# Mutating an antibody Fv against the BAZ1A bromodomain

The starting design is an antibody Fv modelled across the loops and adjoining helices of the BAZ1A bromodomain (UniProt Q9NRL2).

Target: GGVHELSAFEQLVVELVRHDDSWPFLKLVSKIQVPDYYDIIKKPIALNIIREKVNKCEYKLASEFIDDIELMFSNCFEYNPRNTSEAKAGTRLQAFFHIQAQKL

Starting design: VH: QVQLVESGGGVVQPGRSLRLSCAASGFTFSSYAMHWVRQAPGKGLEWVAVISYEGSDKYSVDSVKGRFTISRDNSKNTLFLQMNSLRAEDTAVYYCARYPYYSRGTYFDPWGQGTTVTVSS VL: QSVLTQPPSVSAAPGQKVTISCSGSSSNIGNEYVSWYQQLPGTAPKLLIYENNKRPSGIPDRFSGSKSGTSTTLGITGLQTGDEADYYCATWDDSLSGYVFGGGTKLTVL

All structures, and the effect of every mutation, come from prediction rather than measurement. Numbering is sequential along each chain.

Heavy-chain CDR-H2 lies against target K31, I32, P35 and D36, with its acidic E54 and D57 near target D39. CDR-H3 reaches target Q33, Y79, N80, T84 and E86. The light chain packs against target W23, S30, I32 and Q33, hydrogen-bonds to Q33 and S85, and forms a salt bridge with K27.

## Heavy-chain Y99I and Y102F

Heavy-chain Y99 hydrogen-bonds to the target Q33 backbone, and heavy-chain Y102 rests against target Y79 and N80. Replacing both gives a better predicted binder, which becomes the running best.

I99 makes no lasting contact, F102 packs against target P81, and heavy-chain R104 gains a backbone hydrogen bond to target E86. CDR-H3 may sit more comfortably, though neither mutation can be credited alone.

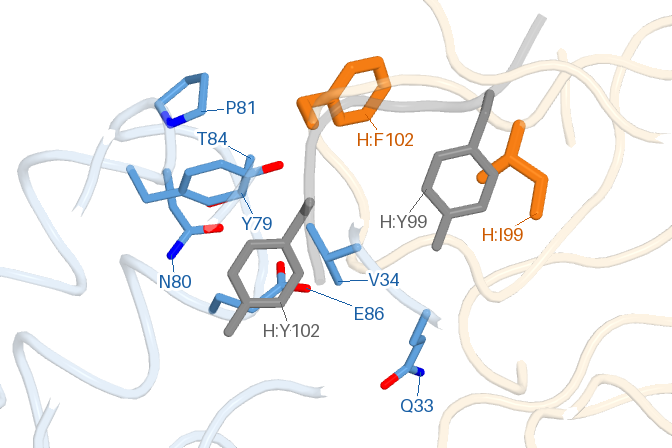
Heavy-chain Y99I and Y102F near target Q33, Y79, N80, P81 and E86, with old side chains gray, new ones orange and target residues blue. Each close-up shows one of several predicted models, with close polar atoms joined by dashes; a bond that most other predictions lack is treated as absent in the text.

## Heavy-chain V50F and light-chain W92Q

Heavy-chain V50 grazes target I32 and P35, while light-chain W92 covers target S30, I32 and Q33. This mutant is far less likely to bind, by the model, and is dropped.

Its placement is too uncertain to read contacts from. Losing the broad tryptophan surface, crowding the valine site, or both could be responsible.

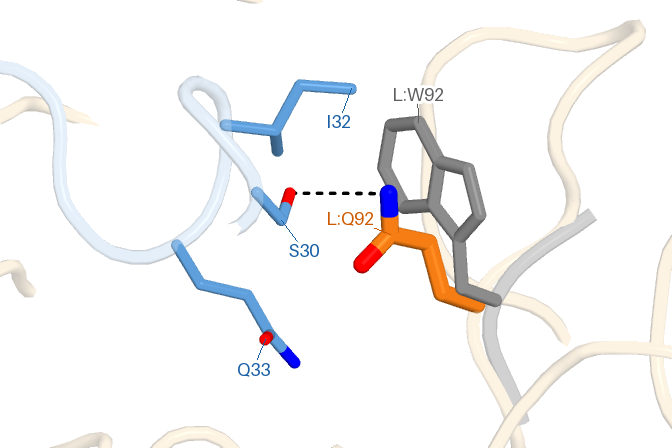
Light-chain W92Q near target S30, I32 and Q33, with the old binder overlaid on the new pose.

## Heavy-chain F102Y and light-chain N31Y

Heavy-chain F102 sits on target P81, and light-chain N31 brushes target L26. The two tyrosines are predicted to impair binding and are not kept.

Y102 now hydrogen-bonds to target D36 and Y79, and Y31 to the target L26 backbone. However, heavy-chain D57 loses its salt bridge to target K31, and heavy-chain R104 its backbone bond to target Q33. The rearrangement may cost more than the new bonds return.

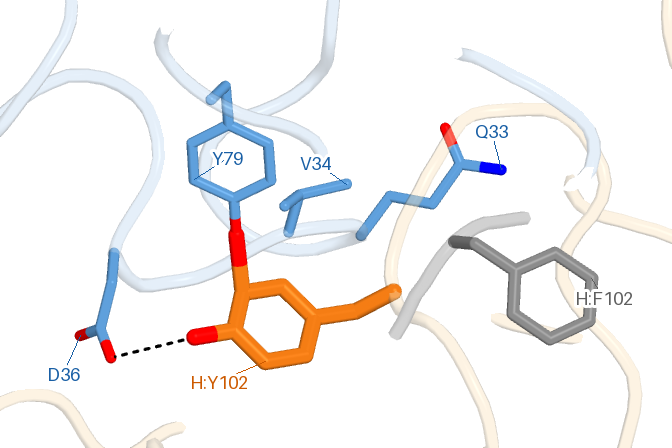
Heavy-chain F102Y near target V34, D36 and Y79, with the old binder overlaid on the new pose.

## Heavy-chain F102L

Leucine replaces the ring resting on target P81. Predicted binding is about unchanged, so F102 stays.

L102 packs against target D36 and makes a backbone hydrogen bond to target Y79. Heavy-chain Y101 gains hydrogen bonds, while packing on target P35 and S30 is reduced. These changes appear to cancel.

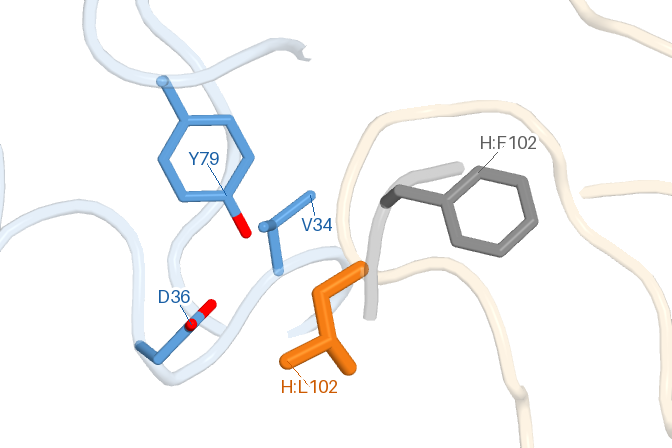
Heavy-chain F102L near target V34, D36 and Y79, with the old binder overlaid on the new pose.

## Heavy-chain E54R and F102Y

In the running best, heavy-chain E54 has no persistent contact and F102 lies on target P81. By the model, the double mutant is more likely to bind, and both mutations carry forward.

Y102 stays on P81, and R54 just reaches target D39. Swapping a negative charge for a positive one near that aspartate plausibly helps, but the contacts change too little to settle the cause.

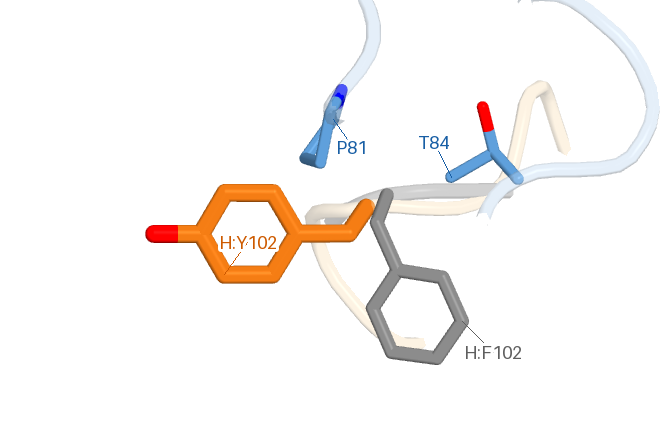
Heavy-chain F102Y beside target P81 and T84.

## Heavy-chain R54E and Y102W

Heavy-chain R54 skims target D39, and Y102 leans on target P81. Mutating both yields a poorer predicted binder, leaving the running best in place.

W102 covers target P81 and T84, while E54 puts its negative charge close to D39. Repulsion may contribute, although the larger ring could too.

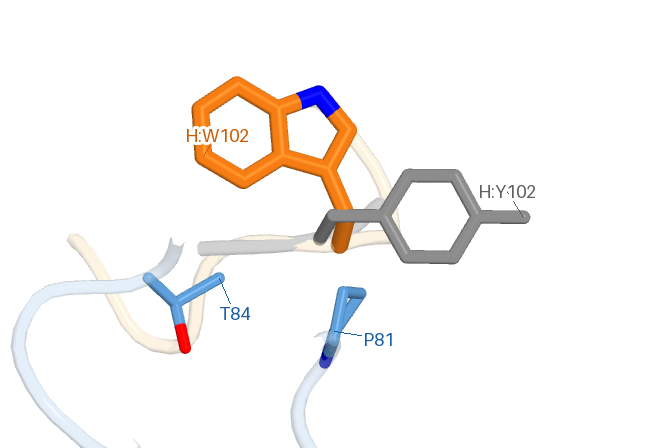
Heavy-chain Y102W beside target P81 and T84.

## Heavy-chain V50I and R54E

Both old residues make only glancing contact, V50 with target I32 and P35, and R54 with target D39. The mutant is about as likely to bind, by the model, and is not adopted.

I50 packs against P35 and E54 has no regular partner, while light-chain E32 loses its hydrogen bond to target Q33. The extra packing may offset that loss.

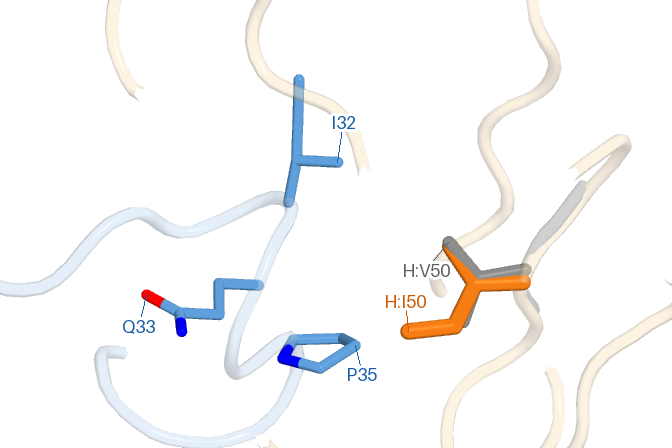
Heavy-chain V50I beside target I32, Q33 and P35.

## Heavy-chain R54E and I99K

Heavy-chain R54 lightly touches target D39, whereas I99 has no stable target contact. Together, the mutations are predicted to impair binding severely and are discarded.

No reliable pose emerges, so contacts cannot explain the result or show which charge change matters.

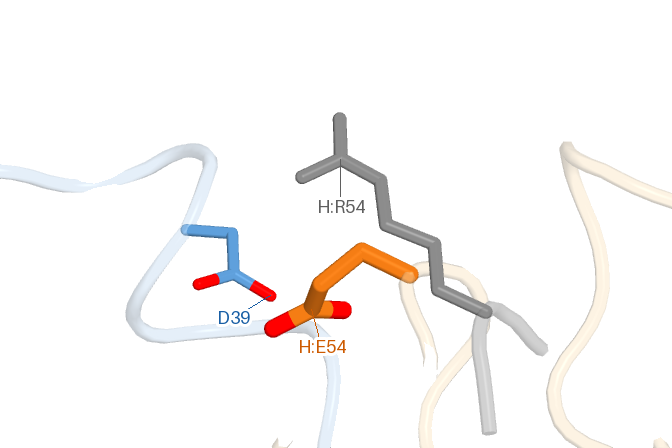
Heavy-chain R54E with target D39.

## Heavy-chain I99K with light-chain Y33F and S97D

Heavy-chain I99 lacks a target partner, light-chain Y33 packs against target W23, and light-chain S97 grazes target I32. This mutant is a better predicted binder and becomes the running best.

F33 keeps W23 and adds target S85. D97 hydrogen-bonds to target S30 and packs against I32, while K99 only brushes target Q33. The light-chain contacts offer a plausible explanation, but no mutation is isolated. Since I99K also appears in the previous mutant, its companions seem to matter.

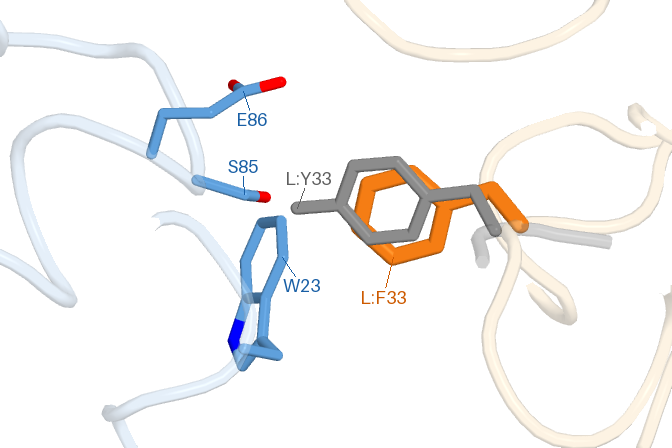
Light-chain Y33F beside target W23, S85 and E86.

## Heavy-chain R54E with light-chain N31D and G98A

None of these positions now contacts the target consistently. The mutations leave predicted binding about level and are not kept.

The new side chains also find no partner. Heavy-chain Y101 gains contacts with target T84 and S85 as heavy-chain Y102 leaves target P81 and T84, perhaps an even exchange. Heavy-chain E54 and K99 are tolerated together here.

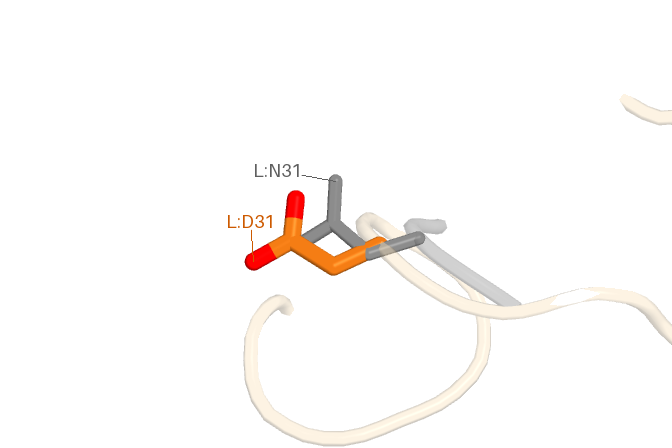
Light-chain N31D, with no target residue close enough to draw.

## Light-chain G98A

This mutation adds a methyl group to a CDR-L3 glycine with no sustained target contact. The result is a comparable predicted binder, and G98 stays.

A98 does not engage the target either, which probably explains the tolerance. Target K27 gains a salt bridge with light-chain E32 but also lies near the positive heavy-chain R104.

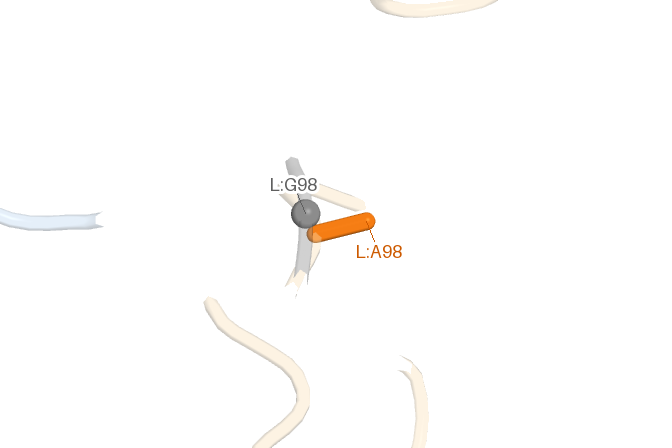
Light-chain G98A, with no target residue near enough to show.

## Heavy-chain S56K and G105A

Heavy-chain S56 and G105 make faint contact with target D39 and E86, respectively. The pair is predicted neither to improve nor to impair binding appreciably, so the running best stands.

K56 forms a salt bridge with D39, and A105 skims target Q33 and E86. Heavy-chain Y102 loses target P81, possibly offsetting the bridge; salt bridges also often gain little when water competes.

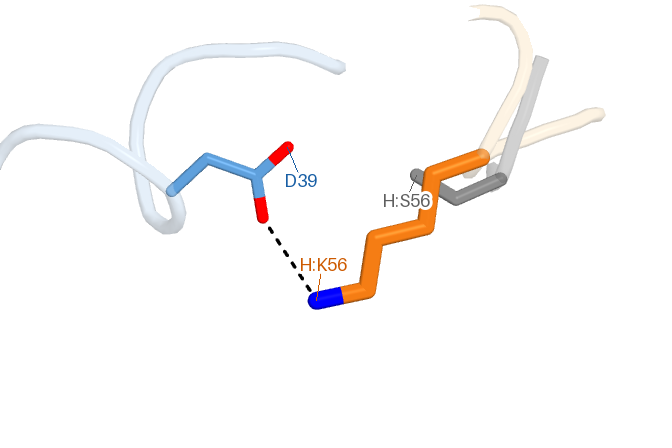
Heavy-chain S56K beside target D39.

## Heavy-chain R54E and P110Y with light-chain G98A

None of the old residues holds a regular target contact. The model finds this mutant less likely to bind, and it is set aside.

Y110 and A98 remain unengaged, E54 approaches the like-charged target D39, and heavy-chain R104 loses its backbone bond to target E86. With G98A neutral alone, repulsion or a CDR-H3 reshaped by losing proline seems the likelier cause.

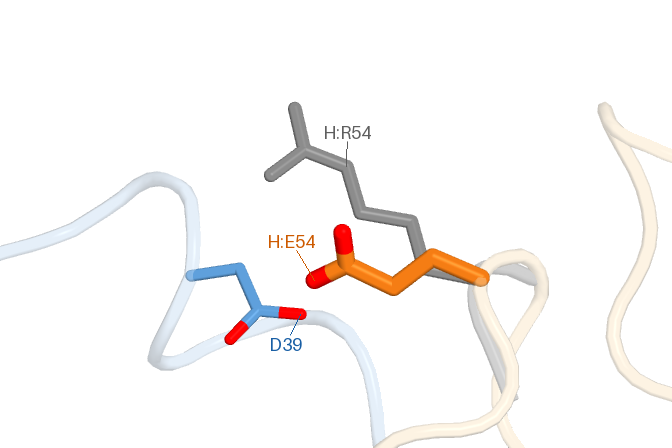
Heavy-chain R54E beside target D39.

## Heavy-chain R54E with light-chain E51Y and G98A

Of these residues, only light-chain E51 engages the target, hydrogen-bonding to its S85. The mutant is a far poorer predicted binder and is dropped.

Y51 packs against target W23 and E86 and hydrogen-bonds to E86, but light-chain positions 33, 51 and 54 all lose target S85. Because the other mutations are tolerated together earlier, disruption by the bulky tyrosine is the leading suspect.

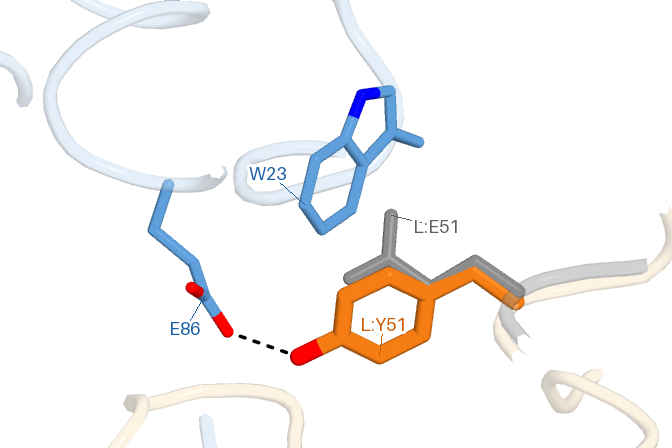
Light-chain E51Y near target W23 and E86, with the old binder overlaid on the new pose.

## The final design and what the target favors

The overall best carries heavy-chain E54R and Y99K with light-chain Y33F and S97D. It is a far better predicted binder than the start, with a moderately confident interface.

Final design: VH: QVQLVESGGGVVQPGRSLRLSCAASGFTFSSYAMHWVRQAPGKGLEWVAVISYRGSDKYSVDSVKGRFTISRDNSKNTLFLQMNSLRAEDTAVYYCARKPYYSRGTYFDPWGQGTTVTVSS VL: QSVLTQPPSVSAAPGQKVTISCSGSSSNIGNEFVSWYQQLPGTAPKLLIYENNKRPSGIPDRFSGSKSGTSTTLGITGLQTGDEADYYCATWDDSLDGYVFGGGTKLTVL

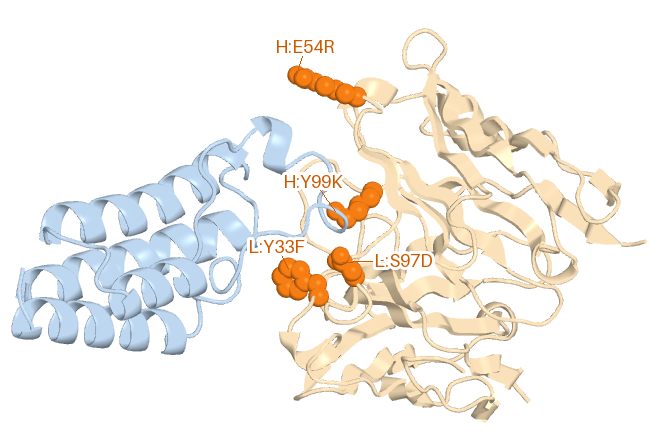
The final complex, with the target pale blue, the binder pale orange and side chains that differ from the start as orange spheres.

The predictions favor aromatic and aliphatic cover over target I32 and P35, supplied by heavy-chain W47, V50 and Y59 and light-chain W92. Rings also suit light-chain 33, against target W23, and heavy-chain 102, against target P81, although leucine is tolerated at the latter.

Polar contacts complete the modelled site. Light-chain E51 and K54 hydrogen-bond to target S85, and acidic light-chain E32, D94 and D97 meet target Q33, K27 and S30. Heavy-chain R104 links target W23, Q33 and E86.

Near target D39, the predictions lean toward arginine at heavy-chain 54, though glutamate is sometimes tolerated and an added salt bridge brings no clear gain. They caution, from combined mutants only, against large rings at heavy-chain 50 or light-chain 51 and against removing light-chain W92.